Side chains at the interface of a minibinder and an AsnC-type protein

An arginine projected from a helix of the target, with a tyrosine next to it and a proline one turn away. It marked the site where a 93-residue minibinder met an HTH asnC-type domain-containing protein from Pseudomonadota. Every structure and binding outcome here came from computation, and none from experiment.

The target sequence was: MPDAFDLRILTELQRDARISMPDLSEAVGLSAPACYRRVRALREQGAIEREAALVAPRTMGWLVTMIVLVTLETDKGRVVDDLVARLRQAREVIDVWYVTGDHDLVLQVAAQDMEHYDAFSRRVLHGEEHVRAFKTLVVMQHAKRLAPLPPA

The starting binder was: GEEKTLDGRRVTISRHPRRTALEVDGKARRGRDVHLYVFVVLEPDGRTLKAEIWKEKPGDGDELLAILYIPADNPDFIDVIAAKAAALLAALN

Predicted starting complex, target first:
Amino acid sequence: MPDAFDLRILTELQRDARISMPDLSEAVGLSAPACYRRVRALREQGAIEREAALVAPRTMGWLVTMIVLVTLETDKGRVVDDLVARLRQAREVIDVWYVTGDHDLVLQVAAQDMEHYDAFSRRVLHGEEHVRAFKTLVVMQHAKRLAPLPPA
Amino acid sequence: GEEKTLDGRRVTISRHPRRTALEVDGKARRGRDVHLYVFVVLEPDGRTLKAEIWKEKPGDGDELLAILYIPADNPDFIDVIAAKAAALLAALN
Repeated sequence: MPDAFDLRILTELQRDARISMPDLSEAVGLSAPACYRRVRALREQGAIEREAALVAPRTMGWLVTMIVLVTLETDKGRVVDDLVARLRQAREVIDVWYVTGDHDLVLQVAAQDMEHYDAFSRRVLHGEEHVRAFKTLVVMQHAKRLAPLPPA
Repeated sequence: GEEKTLDGRRVTISRHPRRTALEVDGKARRGRDVHLYVFVVLEPDGRTLKAEIWKEKPGDGDELLAILYIPADNPDFIDVIAAKAAALLAALN
């Protein structure tokens, strides 16, 4: 279980993962080596899942984003797992969620343009035996992206 | 970890680029194992590296032994740090 110092460290790292250990020390109230050891332990424990740059999709030429709501014919676990495995391999699929409600899966999908999206949906969703229906919501604006979470 | 021998002492340096940190393992004058942490930060002038050298102590009682200021364009800044670390180890009991 992370203690109060670990949570303060994680709060700072969510804001700036490249913070130096001396600067983190000042922010948290531990020595620089103590911060270093705790950050190492948090990574080893999986409390820090990944460190990567967030790149604007338009910089990479991926100009459109969709939220895709998928309804399945069946909720059999093996069938769903096979579909999710294929979705995880598709480069257009950014996130996949199992959800409650009128749909079974929600996807975040990026594409270069709507023609690319159409080709993707035909390749992955259209004609898929276990997909009853899917609904595409085109994202007009990504108003807030990946905000840090304060400790509960 | 990169090993270096300075003045007959073996010093193991492990580099962690994302944290700009080095770990140094070596022996004090009387042979006791000592673990040092070195944190390197580019100063706001953009031209100077500040390296803090800390001695590990139990219970977060870590001790700052030295601070070095090294020109940022010195390609051998790790060797400068290693030499200082070896001198600090030689001065410890």

That arginine was the target's R37, and its neighbours were Y36 and P33. The binder presented a sheet to this surface, with loops alongside. Each mutant was made from the best design so far, the incumbent, and compared with it.

1. G61N changed a binder loop glycine that had no lasting contact with the target. Per the model, it probably boosted affinity, and the mutant became the incumbent. The asparagine made no lasting contact either, but the binder's Y37 gained a hydrogen bond to target R37. Replacing a flexible glycine may have steadied the loop between binder D60 and D62, both of which paired with that arginine.

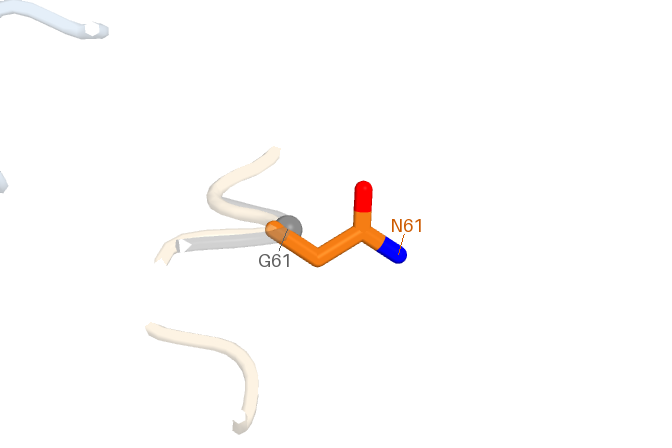
G61N is shown with the old residue in gray and the new in orange, while target residues, blue in the close-ups, lay too far away to be drawn. Each close-up shows one of several predicted models, with close polar atoms joined by dashes; the text follows the consensus of the predictions, so the two can differ.

2. R9M replaced an arginine on the binder's second strand that did not engage the target. Predicted binding improved, and M9 was carried forward with N61. The methionine also stayed clear of the target. Elsewhere, binder D62 settled against target S31, and binder R18 drew near the target's own R18. These indirect shifts did not clearly explain the gain.

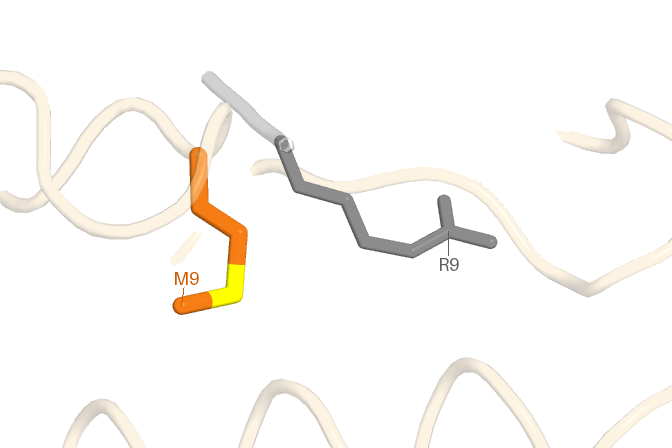
R9M is shown with the old binder laid onto the new pose and no target residue near enough to draw.

3. E56R reversed the charge of a binder loop glutamate that only grazed target R37. With this mutation, computed affinity fell, and the incumbent stood. The new arginine lay close to target R37, and binder D62 no longer rested against target S31. Repulsion between the two positive side chains was the likely cause.

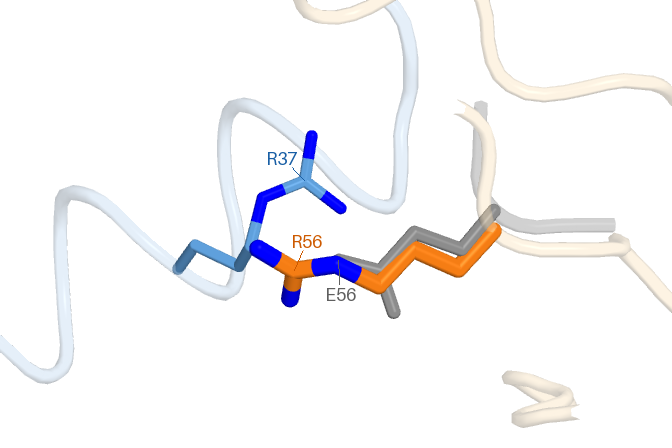
E56R is shown beside target R37.

4. Y37Q altered a tyrosine on the binder's fourth strand, which lay against target P33, Y36 and R37 and hydrogen-bonded to the arginine. The predicted affinity trailed that of the incumbent by a wide margin, so the tyrosine stayed. The mutant could not be placed reliably on the target, leaving no new contacts to interpret. Presumably a flexible, polar glutamine could not replace the broad face of the ring.

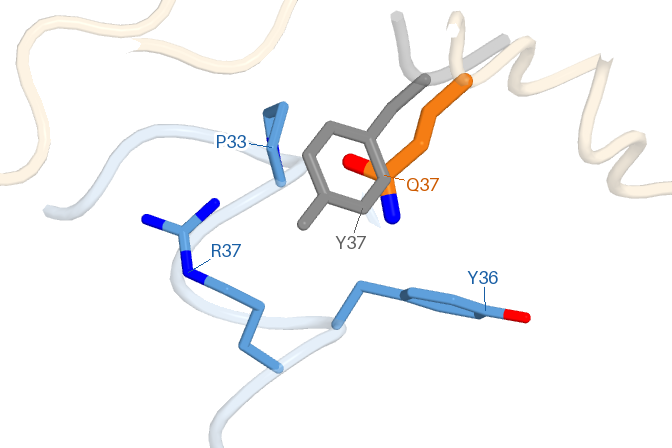
Y37Q is shown with target P33, Y36 and R37.

5. A21S added a hydroxyl to an alanine on the binder's third strand that sat against target Y36. Per the model, it probably did not alter affinity, and the alanine was retained. The serine only brushed Y36, suggesting that this small contact could loosen at little cost.

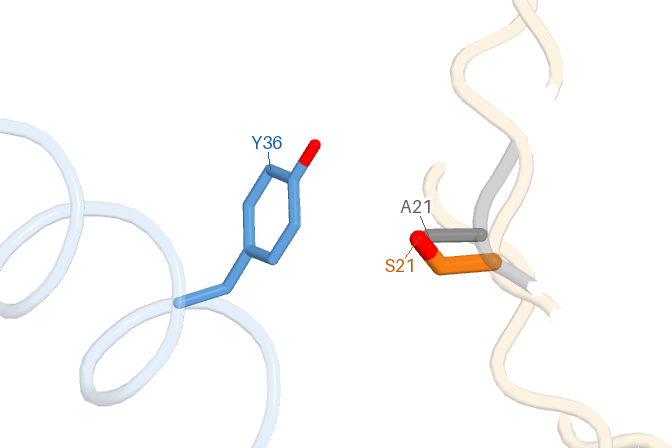
A21S is shown next to target Y36.

6. D62H replaced a binder loop aspartate that hydrogen-bonded to target S31, nestled against S31 and P33, and formed a salt bridge with R37. Modelled binding deteriorated sharply, and the mutation was dropped. No dependable bound arrangement emerged. Histidine is bulkier and lacks the negative charge, so it probably could not link the target's serine and arginine as the carboxylate had.

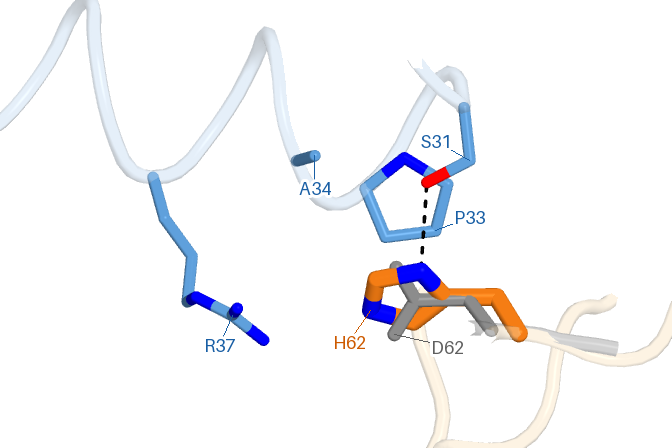
D62H is shown with target S31, P33, A34 and R37.

7. D60L changed the other aspartate in that binder loop, which touched target A34 and formed a salt bridge with R37. With the leucine, predicted affinity fell, and D60 was kept. L60 found no stable partner, and binder D62 lost its packing against target S31. The loop seemed to need charge pairing here, which a hydrocarbon side chain could not supply.

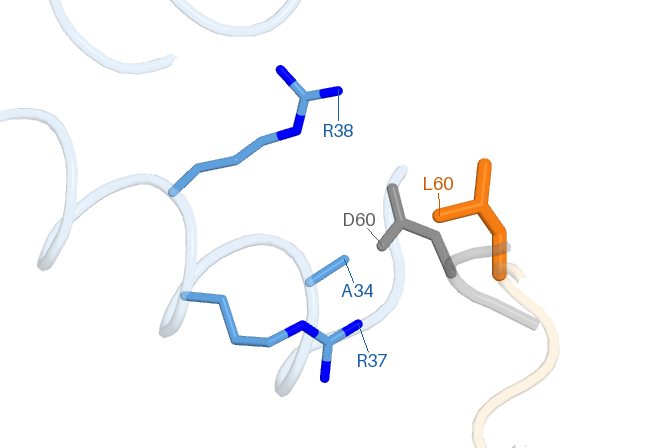
D60L is shown with target A34, R37 and R38.

8. Y37V returned to the binder tyrosine that spanned target P33, Y36 and R37. The computed affinity trailed that of the incumbent, which stayed in place. Valine reached only Y36. Binder E56 gained a salt bridge to target R37, while binder E23 stopped leaning on Y36. Valine suits a strand well, but it was apparently too short to cover the same patch.

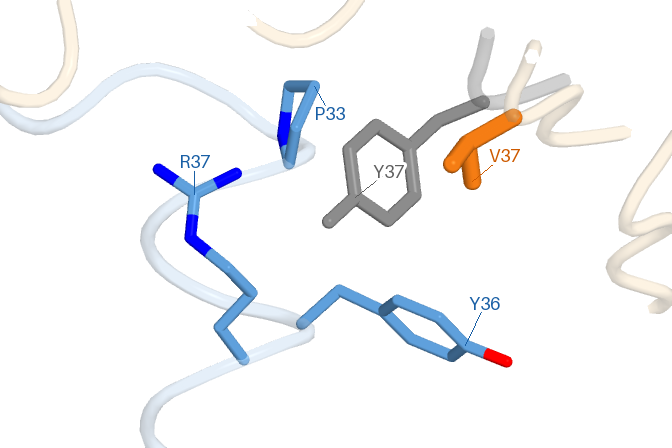
Y37V is shown with target P33, Y36 and R37.

9. Y37T put threonine in place of the same binder ring over target P33, Y36 and R37. Per the model, it probably lowered affinity a great deal, and it was set aside. Threonine also touched only Y36, although binder E56 now contacted target P33 and paired with R37. Glutamine, valine and threonine all lacked the ring, and the two polar ones fared worst, suggesting that both breadth and hydrophobic surface mattered.

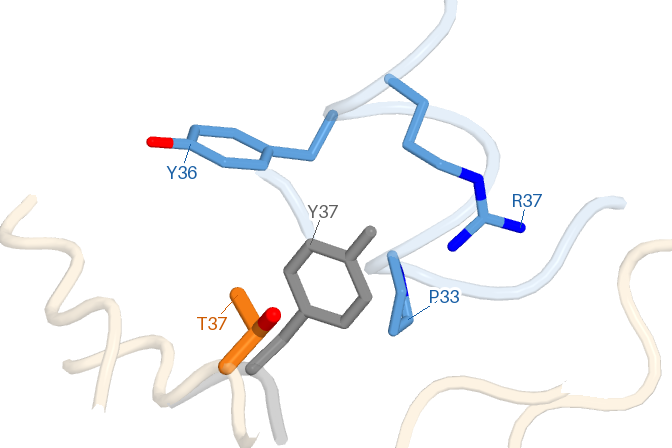
Y37T is shown with target P33, Y36 and R37.

10. D62E lengthened, by one methylene, the binder aspartate that engaged target S31, P33 and R37. Predicted binding deteriorated, so D62 remained. Glutamate preserved the hydrogen bond, the salt bridge and the contact with P33, but lost the close fit against S31. Binder W54 also parted from target A32, and binder D60 from target A34. Taken with the histidine result, this implied that the position needed a short side chain as well as a negative one.

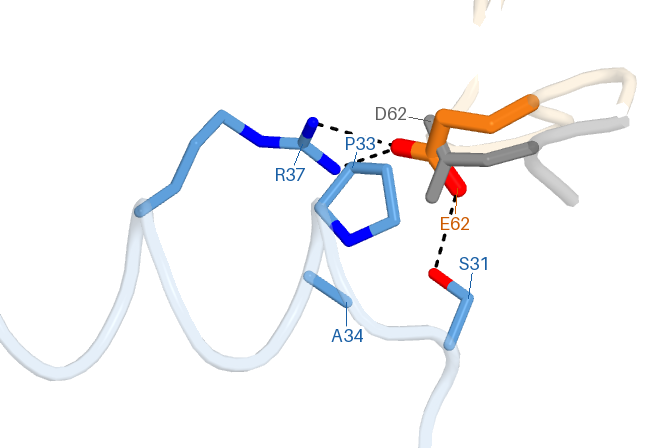
D62E is shown with target S31, P33, A34 and R37.

11. R18E reversed the charge of a binder loop arginine that lay near the like-charged target R18. With this mutation, computed affinity stayed about where it was, and the incumbent held. The glutamate hardly reached the target arginine and formed no salt bridge. Any repulsion it relieved had perhaps been weak, as is common between charges exposed to water.

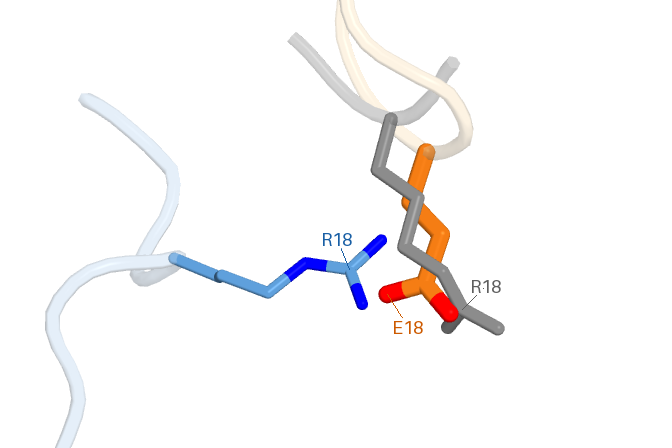
Binder mutation R18E is shown near the target's R18.

12. R19Y replaced an arginine on the binder's third strand that hydrogen-bonded to the backbone of target A17, lay against target R18 and came close to the positive target R43. The predicted affinity exceeded that of the incumbent, and Y19 joined M9 and N61. The tyrosine rested on target S20 and M21. Binder P17 now met target R18, and salt bridges formed from binder R18 to target D16 and from binder E56 to target R37. In exchange, binder E23 and Y37 lost their hydrogen bonds to the target, and binder W54 left target A32. The gain plausibly came from adding ring packing while removing a positive charge near R43.

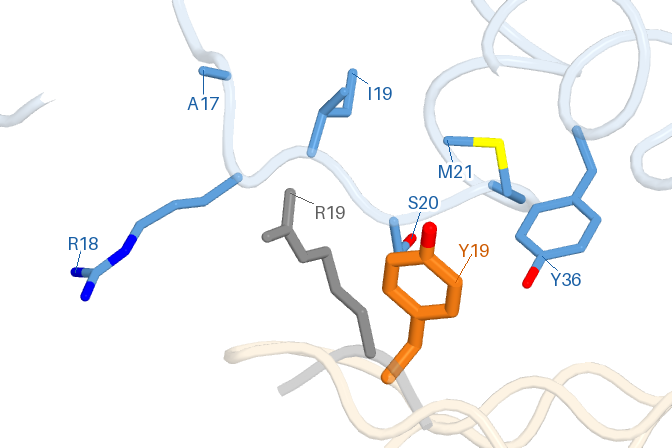
R19Y is shown with target A17, R18, I19, S20, M21 and Y36.

13. A21E placed a longer, acidic side chain where the binder's alanine abutted target Y36. Per the model, it probably left affinity unchanged, and it was not adopted. The glutamate both touched Y36 and hydrogen-bonded to it. That target tyrosine also gained a hydrogen bond from binder H16 and contact with binder Y19, but lost its packing with binder E23. The cost of stripping water from a carboxylate may have offset the additions.

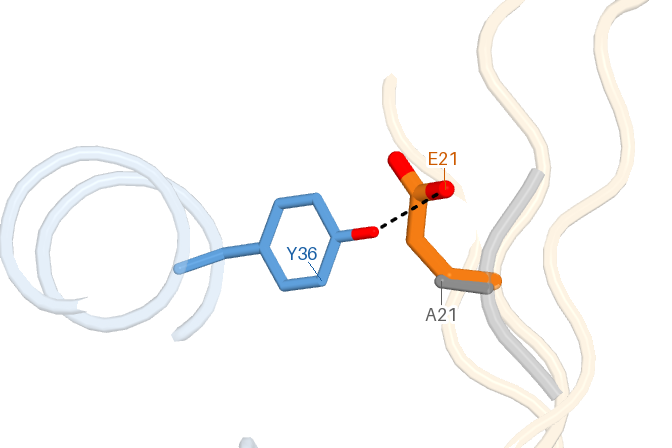
A21E is shown next to target Y36.

14. V41Q changed a valine on the binder's fourth strand that leaned on target P22. Modelled binding remained comparable, and the valine stayed. Glutamine kept the proline contact and added a hydrogen bond to target S20. That bond may simply have replaced bonds to water, for little net benefit.

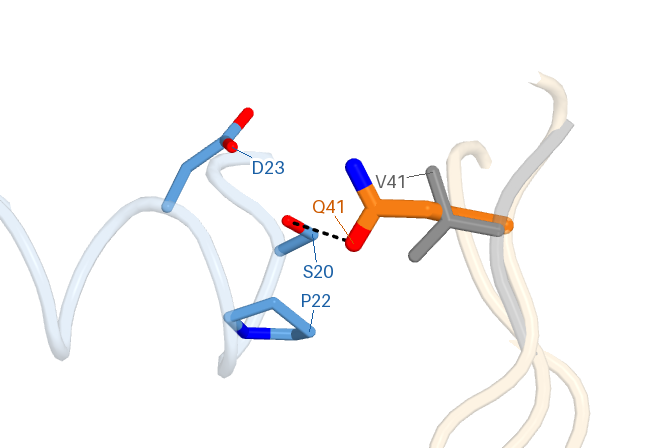
V41Q is shown with target S20, P22 and D23.

15. E52R reversed the charge of a glutamate on the binder's fifth strand that skimmed target P22 and A32. With the arginine, expected affinity stayed roughly level, and the incumbent was retained. R52 lay against P22. Neither side chain had a charged partner on the target, which probably explained why the sign mattered so little.

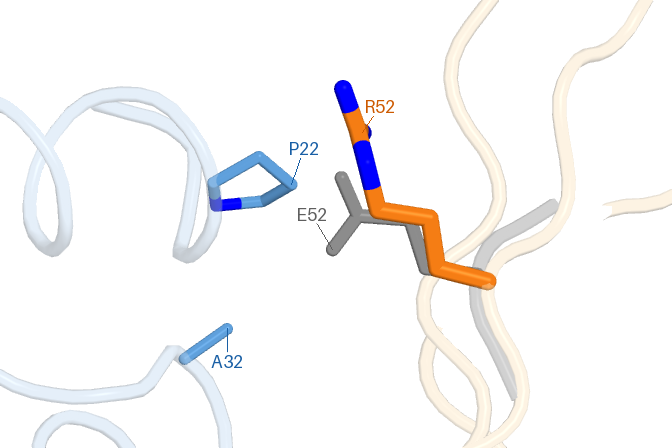
E52R is shown with target P22 and A32.

16. E56Q neutralized the binder loop glutamate, which by then formed a salt bridge with target R37. The computed affinity about equalled that of the incumbent, and E56 was kept. Glutamine made only glancing contact with the arginine. The bridge thus seemed dispensable, perhaps because binder D60 and D62 already paired with R37. Read alongside E56R, this suggested that the position tolerated a neutral residue better than a positive one.

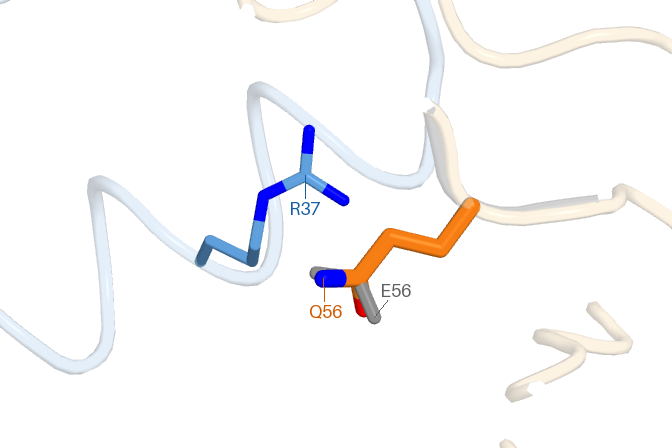
E56Q is shown beside target R37.

17. Y19W enlarged the binder ring that rested on target S20 and M21. Per the model, it probably made no real difference to affinity, so the tyrosine remained. Tryptophan kept those contacts, reached target Y36 and hydrogen-bonded to the backbone of target I19. Binder R18 also bonded to the backbone of target R18. Apparently either aromatic ring served this patch, though the contacts did not explain why the extra interactions brought no advantage.

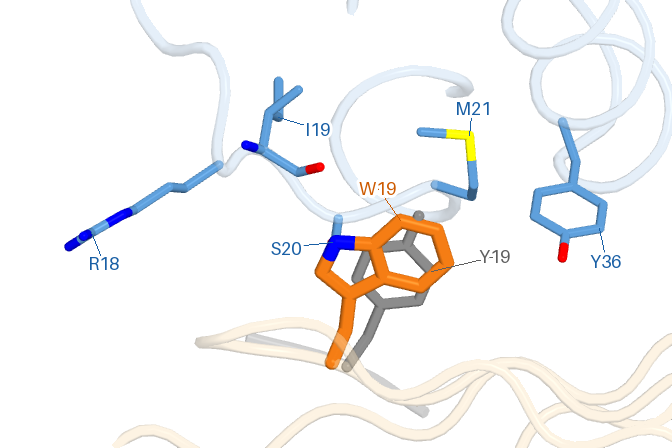
Y19W is shown with target R18, I19, S20, M21 and Y36.

The best design overall was R9M/R19Y/G61N. Its predicted binding was far better than that of the starting binder, and its interface was modelled with confidence.

Its sequence was: GEEKTLDGMRVTISRHPRYTALEVDGKARRGRDVHLYVFVVLEPDGRTLKAEIWKEKPGDNDELLAILYIPADNPDFIDVIAAKAAALLAALN

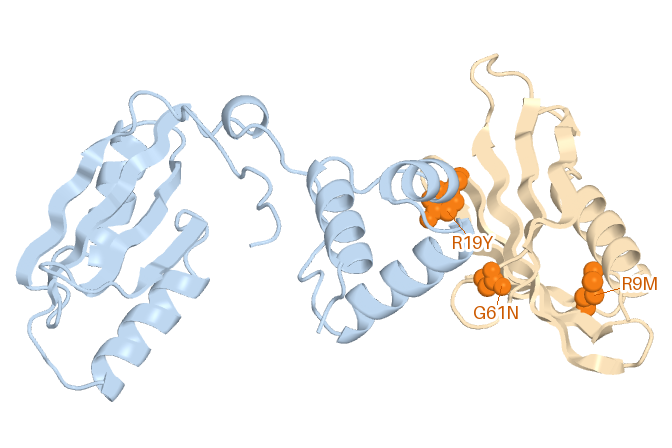
The whole final complex is shown with the target in pale blue, the binder in pale orange and the side chains that differed from the start as orange spheres.

What the predictions favored against this target was an aromatic sheet face bordered by an acidic loop. On the sheet, binder position 37 did best with a tyrosine spanning target P33, Y36 and R37, and position 19 with tyrosine or tryptophan over target S20 and M21. Binder F39 and W54 also packed around target P33, and binder E23 paired with target R40, although none of these was tested by mutation.

In the binder's loop, the predictions favored aspartate at both 60 and 62, facing target R37, with the fit at 62 exacting enough that even glutamate fell short. Asparagine at 61 and methionine at 9 helped without steady contact of their own. Binder positions 18, 21, 41 and 52 tolerated the substitutions tried, and extra hydrogen bonds did not by themselves raise predicted affinity. The changes to avoid were a smaller, nonaromatic side chain at 37, especially a polar one, the loss of either loop aspartate, and a positive charge at 56 beside target R37 or at 19 near target R43.